Researcher: The target is a putative enzyme from Alphaproteobacteria: MQHDAITRAAGEGGASRFEDDAHVLTVRVYYEDTDAGGVVYYANYLKYAERARSAMLRLGGWENGRLTRGEYPGQDGGVMFVMRAFAVDYRRSAVLDDLLTVRTRVTRIKGATLEMAQTVMRGDEILVEAQAKLACVSATSLRPARIPEALRADLAARMR

The starting nanobody, numbered sequentially, is: QVQLQESGGGLVQAGGSLRLSCAASGSISYINIMGWYRQAPGKQRELLASINVFGLTYYADSVKDRFTISRDNAKNTVYLQINSLKPEDTAVYYCNSVNLLPSGLLQEYWGQGTQVTVSS

Backbone model:
Amino acid sequence: MQHDAITRAAGEGGASRFEDDAHVLTVRVYYEDTDAGGVVYYANYLKYAERARSAMLRLGGWENGRLTRGEYPGQDGGVMFVMRAFAVDYRRSAVLDDLLTVRTRVTRIKGATLEMAQTVMRGDEILVEAQAKLACVSATSLRPARIPEALRADLAARMR
Amino acid sequence: QVQLQESGGGLVQAGGSLRLSCAASGSISYINIMGWYRQAPGKQRELLASINVFGLTYYADSVKDRFTISRDNAKNTVYLQINSLKPEDTAVYYCNSVNLLPSGLLQEYWGQGTQVTVSS
Repeated sequence: MQHDAITRAAGEGGASRFEDDAHVLTVRVYYEDTDAGGVVYYANYLKYAERARSAMLRLGGWENGRLTRGEYPGQDGGVMFVMRAFAVDYRRSAVLDDLLTVRTRVTRIKGATLEMAQTVMRGDEILVEAQAKLACVSATSLRPARIPEALRADLAARMR
Repeated sequence: QVQLQESGGGLVQAGGSLRLSCAASGSISYINIMGWYRQAPGKQRELLASINVFGLTYYADSVKDRFTISRDNAKNTVYLQINSLKPEDTAVYYCNSVNLLPSGLLQEYWGQGTQVTVSS
């Protein structure tokens, strides 16, 4: 409902948008994201990063649920992306009420793997830098599975 | 957290059948896969069959003609029908559940296992 508006409202909300070779998601820090001192709990940066990756796929027409159910033309069974590695450099804290952007750039694609650089920013200030390594797996057996070709092509085109 | 309770194991003669059940309680994620593994003494645990919340299944080649997995999402219960049993099927059968977390990480849970013994 709210998320449907993002695609149709590229000029309306801008919360999820493509900028050059990166995707940008705007995220507000809410009370639920912070500890008692109003500082974002470190595990929530993983949630922001995942939200940004999912938003990037959705903006390109790719819904995780539909991928998992195998509903796109040309899919051979359901697939999902699972995290293999997430390397994080925490440079500065985000706090309650901060308005953040999460920038996501695809840095490498192979047949069953996807690597991304993700940066959490407050204005021009870099708060967190991260590298995500994801594996495409069967949504039933969890064995490695090829990224659906149409999706791979879309992601590759955004790399240049 | 997820708790898994297996049932339905036991002693059966070769050629017989059993139906294993695994009831899950706790926080099942929107993307969840449940499955059955087995482990015979001295062997590695092997995946036999799995099923996700959407009803999509996987079967290992070794069992695909004899085993059938099914899932009742309302009861959070998965079943494994095991037919035409052979002495080689003797093992402890384990239920497994895997949640995909919003972070992209997997959260894996195991039952305590149920013994299946096939006599000749």

Where does it sit?

Modeller: Its CDR3 lies along a target strand around Met83, beside the helix bearing Leu46 and Arg53. CDR1 and CDR2 meet the target's loop from Ala139 to Arg143, and CDR2 also reaches the target's Thr68 and Arg69. All structures and binding changes here are computed, not measured. Each round is compared with the reference, the best design so far.

Researcher: What does Ser103 to Thr, in CDR3, do to binding?

Modeller: Predicted binding improves greatly, making this the reference. Threonine keeps the backbone hydrogen bond to the target's Arg53 and adds contact with its Leu46. The extra methyl probably suits that hydrophobic neighbour, although binder Ile33 and Leu100 lose contacts.

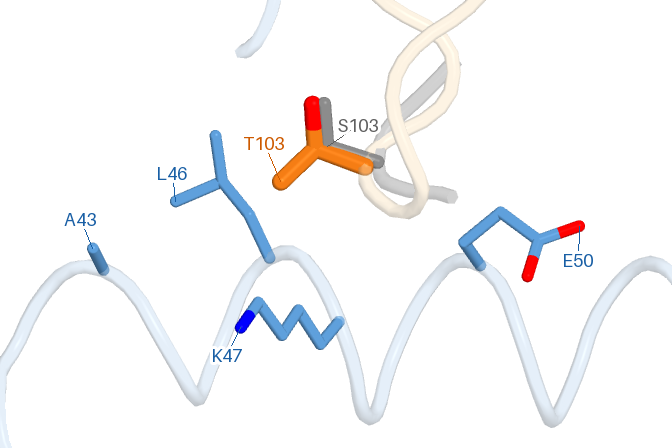
Ser103 to Thr, old side chain gray and new orange, with target Leu46, Lys47 and Glu50 in blue. Here and below, any dashes link polar atoms that lie close in one sampled model; the text goes by what most predictions agree on, which may be fewer bonds.

Researcher: Does Ile33 to Val in CDR1, with Tyr58 to Gln in CDR2, gain or lose affinity?

Modeller: It loses much predicted affinity. Ile33 touched the target's Ala139 and Leu142, while Tyr58 touched its Ser141 and hydrogen-bonded to its Arg143. The variant cannot be placed reliably, so neither replacement can be singled out.

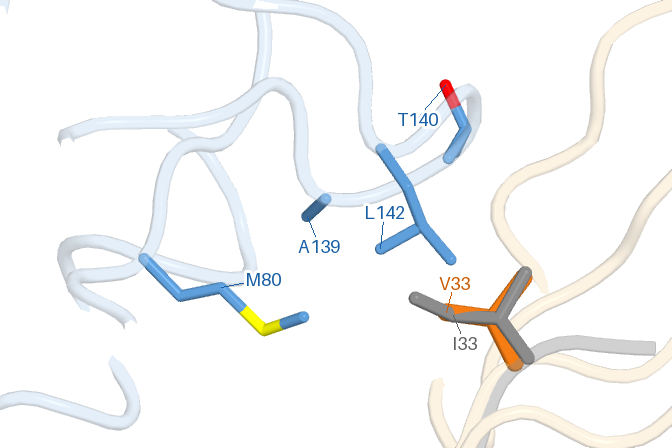
Ile33 to Val, with target Ala139, Thr140 and Leu142.

Researcher: I can only afford improvements. Does Pro102 to Tyr, in CDR3, qualify?

Modeller: No, predicted binding is about flat, so proline stays. Either ring rests against the target's Lys47. Binder Leu106 gains contact with target Leu142 while binder Thr103 loses its hydrogen bond, and these may cancel.

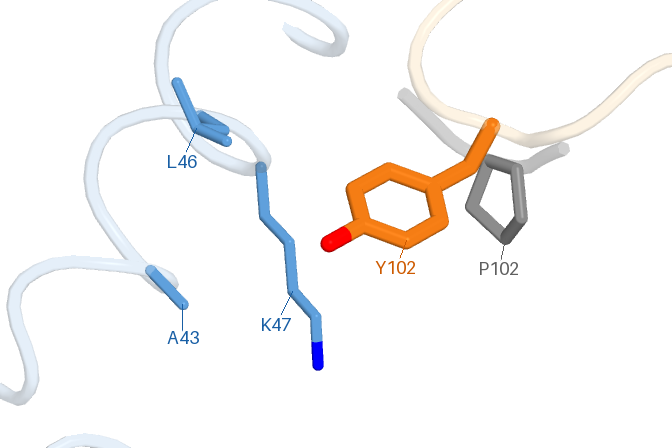
Pro102 to Tyr, with target Ala43, Leu46 and Lys47.

Researcher: How about Leu56 to Val in CDR2, with Leu106 to Phe in CDR3?

Modeller: Predicted binding suffers badly. The leucines lay against the target's Arg69 and Val82 respectively. With no dependable placement for the variant, I cannot say whether shortening one or enlarging the other is responsible.

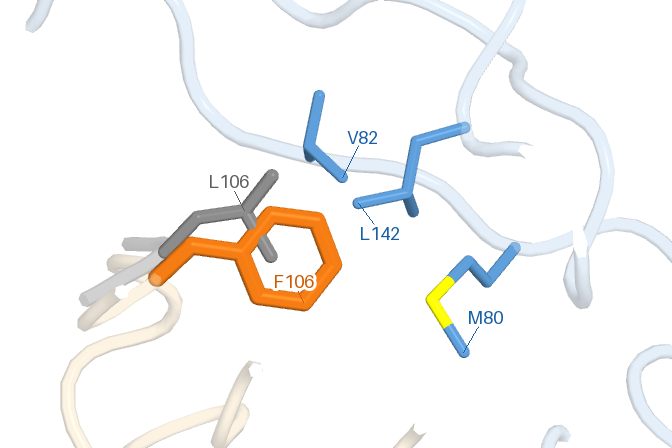
Leu106 to Phe, with target Met80, Val82 and Leu142.

Researcher: Does affinity rise or fall with Ile33 to Val plus Phe54 to Tyr, in CDR2?

Modeller: It is predicted to rise, and both enter the reference. Valine keeps the target's Leu142 but releases its Ala139. Tyrosine keeps the target's Thr68 and Arg69, offering a hydroxyl to these polar neighbours. Credit cannot be divided, but valine is evidently tolerated here, casting suspicion on Gln58 earlier.

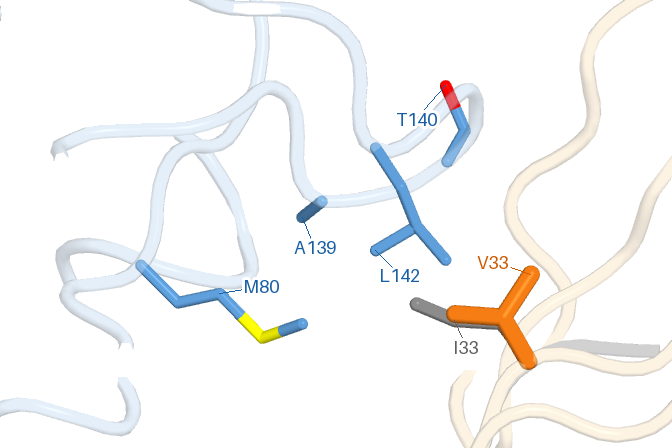
Ile33 to Val, with target Met80, Ala139 and Leu142.

Researcher: Does Tyr58 to Asn with Leu106 to Met count as an improvement?

Modeller: No, modelled binding goes down. Tyr58 spanned the target's Thr140 and Ser141, whereas asparagine reaches only Thr140. Methionine keeps target Val82 and adds Leu142. Losing the ring may be the cost, though the pairing leaves that uncertain.

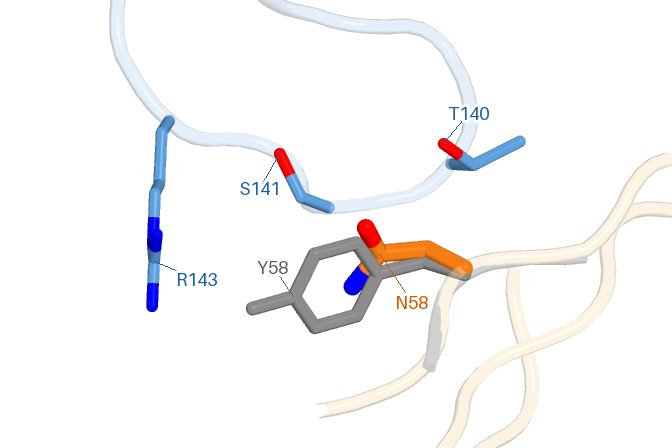
Tyr58 to Asn, with target Thr140, Ser141 and Arg143.

Researcher: What is the effect of Thr103 to Leu?

Modeller: Predicted binding suffers greatly. Leucine touches the target's Leu46 and Lys47, but the backbone bond to its Arg53 disappears, and binder Pro102 leaves Lys47. The bulkier side chain probably nudges the loop out of position.

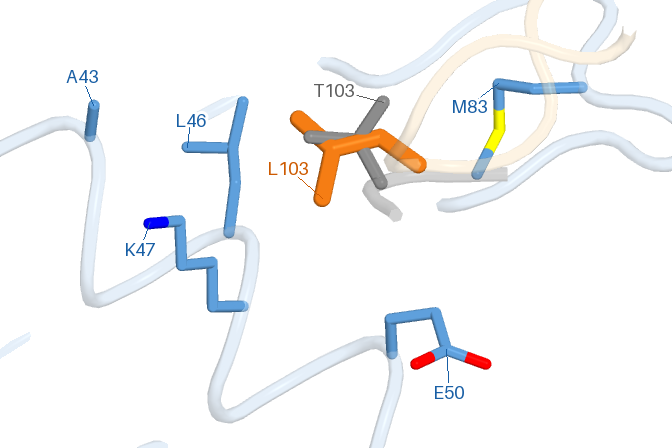
Thr103 to Leu, with target Leu46, Lys47 and Glu50.

Researcher: Does Leu105 to Phe, in CDR3, gain or lose affinity?

Modeller: It gains predicted affinity and becomes the reference. Leucine touched only the target's Met83, while phenylalanine also reaches its Ala85 and Phe86. The broad ring seems to cover more of this hydrophobic stretch of strand.

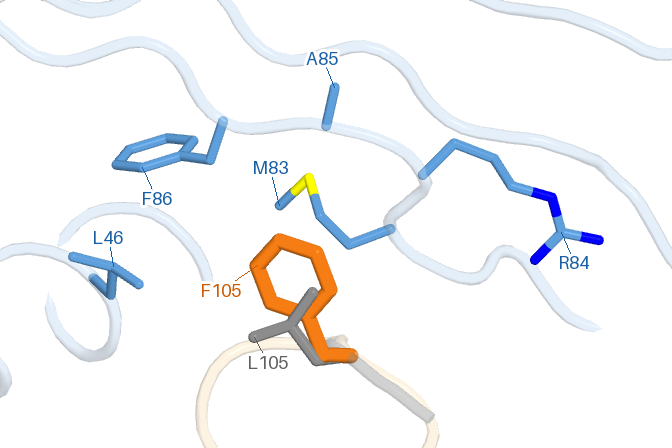
Leu105 to Phe, with target Met83, Ala85 and Phe86.

Researcher: Is Tyr54 to Gln, with Gly104 to Arg in CDR3, worth my budget?

Modeller: No, predicted binding drops steeply. In this reference, Tyr54 touches the target's Thr68 and hydrogen-bonds to its Arg69; glutamine finds no lasting partner. Arginine keeps glycine's backbone bond to target Met83 and adds a bond to the backbone of target Phe81. But the nanobody shifts, and despite fresh contacts elsewhere, its Ser50 and Asn52 lose their hydrogen bonds. Either replacement could be responsible.

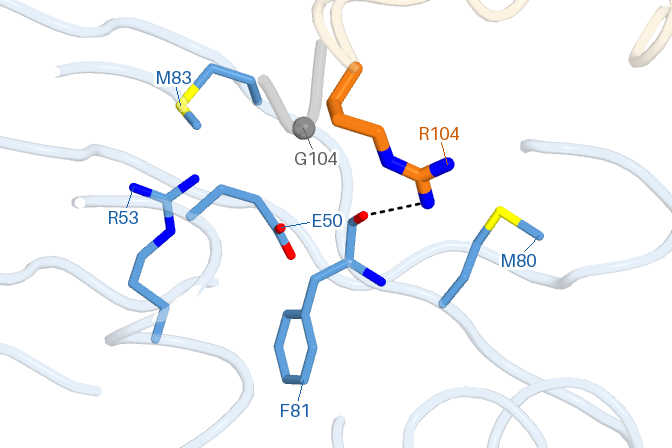
Gly104 to Arg, with target Arg53, Phe81 and Met83.

Researcher: How does Tyr58 to Pro affect binding?

Modeller: It suffers heavily in the prediction. Proline keeps the target's Thr140 but loses its Ser141 and the hydrogen bond this reference makes to its Arg143. Binder Ser50 also loses its bond, and Leu56 leaves target Arg69, suggesting that proline both lacks reach and disturbs CDR2.

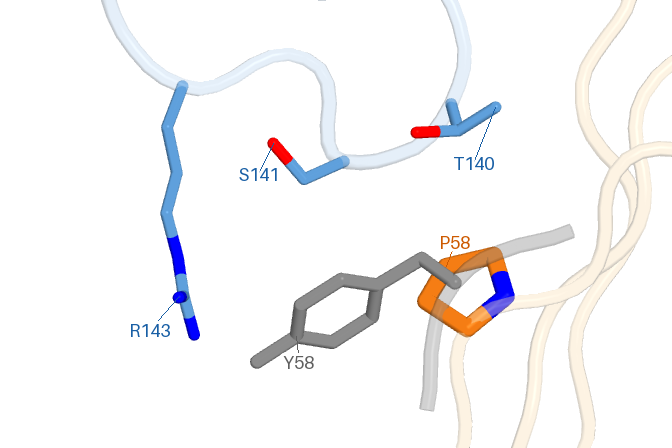
Tyr58 to Pro, with target Thr140, Ser141 and Arg143.

Researcher: Is affinity gained or lost with Phe105 to Gln?

Modeller: Much is lost, by prediction. Glutamine retains the target's Met83 but gives up its Ala85 and Phe86. A flexible polar amide is probably a poor substitute for a ring on that surface.

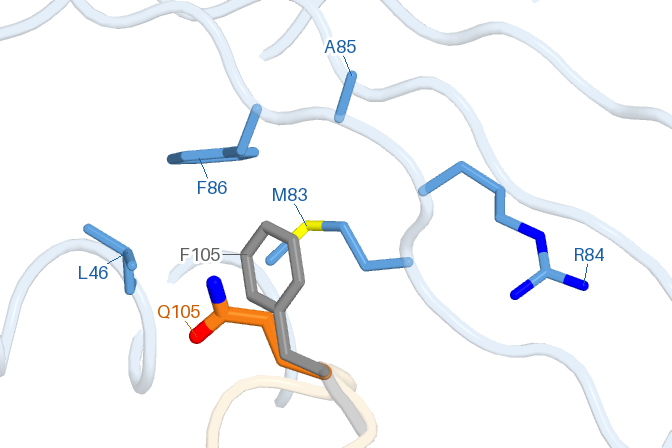
Phe105 to Gln, with target Met83, Ala85 and Phe86.

Researcher: Does Val33 to Met qualify as an improvement?

Modeller: No, expected binding goes down. Methionine keeps the target's Leu142 and adds its Thr140, and binder Asn32 and Leu106 gain contacts too. Those additions don't explain the loss.

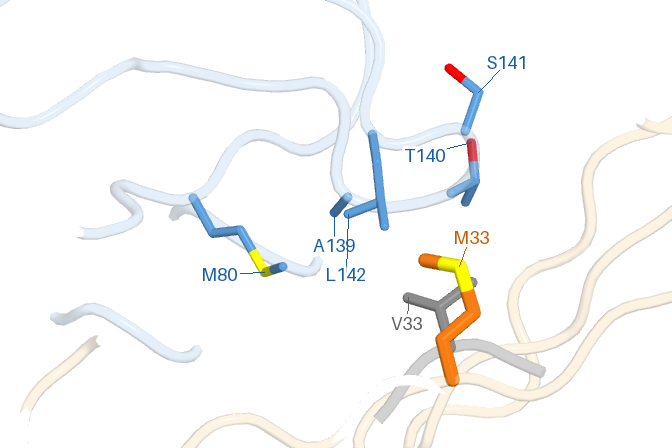
Val33 to Met, with target Ala139, Thr140 and Leu142.

Researcher: What does Tyr54 to Ile do?

Modeller: Predicted binding suffers severely. Isoleucine still touches the target's Arg69, but cannot hydrogen-bond to it and loses its Thr68. Hydrophobic bulk alone seems insufficient where a flat ring spanned both.

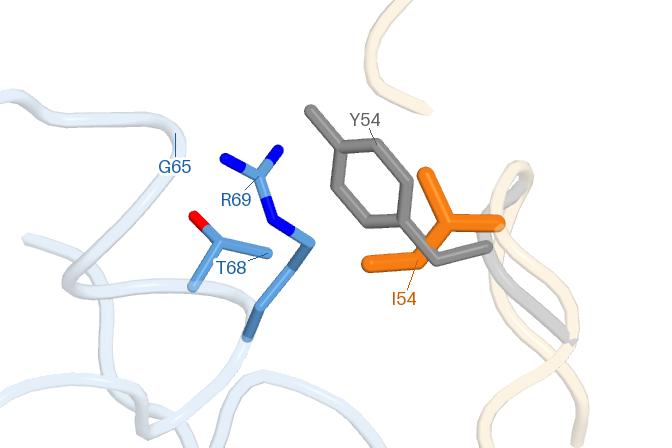
Tyr54 to Ile, with target Gly65, Thr68 and Arg69.

Researcher: Does Tyr58 to Arg with Leu106 to Asp gain or lose affinity?

Modeller: The predicted loss is large, and no trustworthy arrangement emerges. Arginine would put positive charge near the target's Arg143, tyrosine's bonding partner, and aspartate would put charge against its hydrophobic Val82. Both are plausible causes.

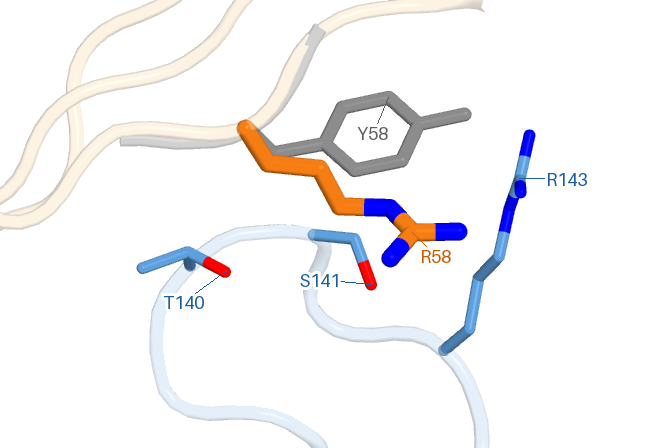
Tyr58 to Arg, laid onto the earlier design's pose, with target Thr140, Ser141 and Arg143.

Researcher: Would Phe105 to Thr earn a place in my budget?

Modeller: No, computed binding falls sharply. Like leucine and glutamine, threonine touches only the target's Met83, again suggesting that reaching its Ala85 and Phe86 matters.

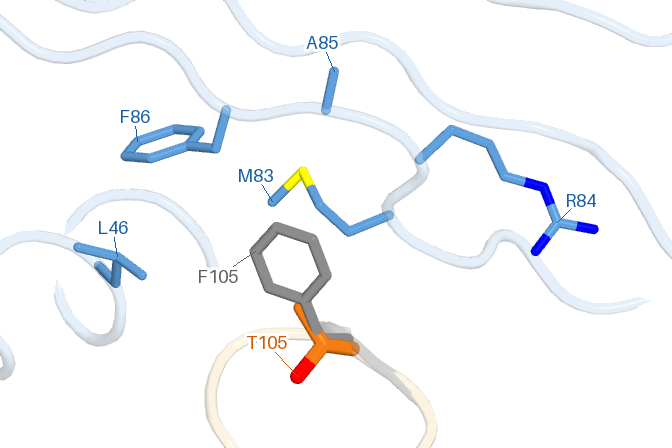
Phe105 to Thr, with target Met83, Ala85 and Phe86.

Researcher: And the effect of Thr103 to Asn?

Modeller: Predicted binding suffers. Asparagine still meets the target's Leu46 but loses the backbone bond to its Arg53. Threonine's compact, branched shape may be what allows both.

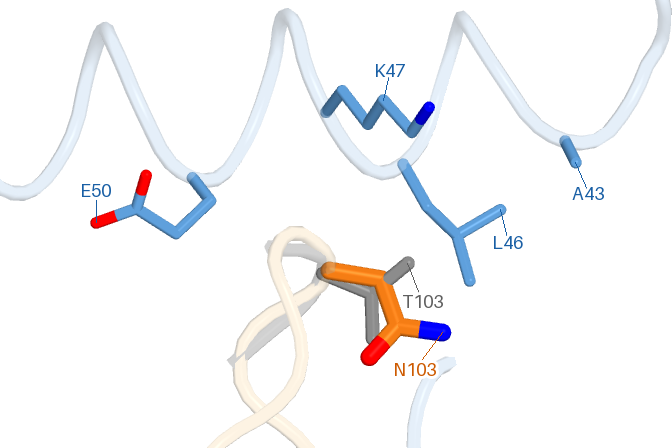
Thr103 to Asn, with target Leu46, Lys47 and Glu50.

Researcher: Which design is best overall?

Modeller: The one carrying Ile33 to Val, Phe54 to Tyr, Ser103 to Thr and Leu105 to Phe. It is predicted to bind far better than the start, with a confidently modelled interface: QVQLQESGGGLVQAGGSLRLSCAASGSISYINVMGWYRQAPGKQRELLASINVYGLTYYADSVKDRFTISRDNAKNTVYLQINSLKPEDTAVYYCNSVNLLPTGFLQEYWGQGTQVTVSS

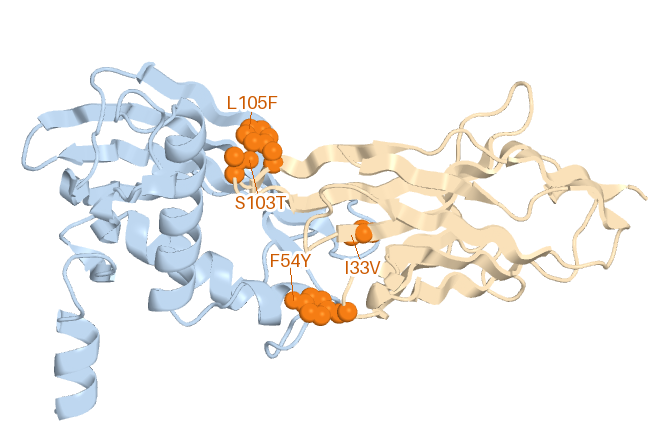
The final complex, target pale blue and binder pale orange, with side chains that differ from the start as orange spheres.

Researcher: What does this target want from a binder?

Modeller: In CDR3, the predictions favor compact threonine at 103, meeting target Leu46 while its backbone bonds to Arg53, and phenylalanine at 105, covering target Met83, Ala85 and Phe86. In CDR2, they favor tyrosines at 54 and 58, facing target Arg69 and Arg143, with binder Ser50 and Asn52 bonded to the target loop's backbone. In CDR1, valine at 33 suits target Leu142. Binder Leu56, Gly104 and Leu106 remain, though none was replaced alone.

The predictions discourage bulkier residues at 103, smaller or polar ones at 105, methionine at 33, and giving up either CDR2 ring. Added contacts tend not to help when existing hydrogen bonds are lost.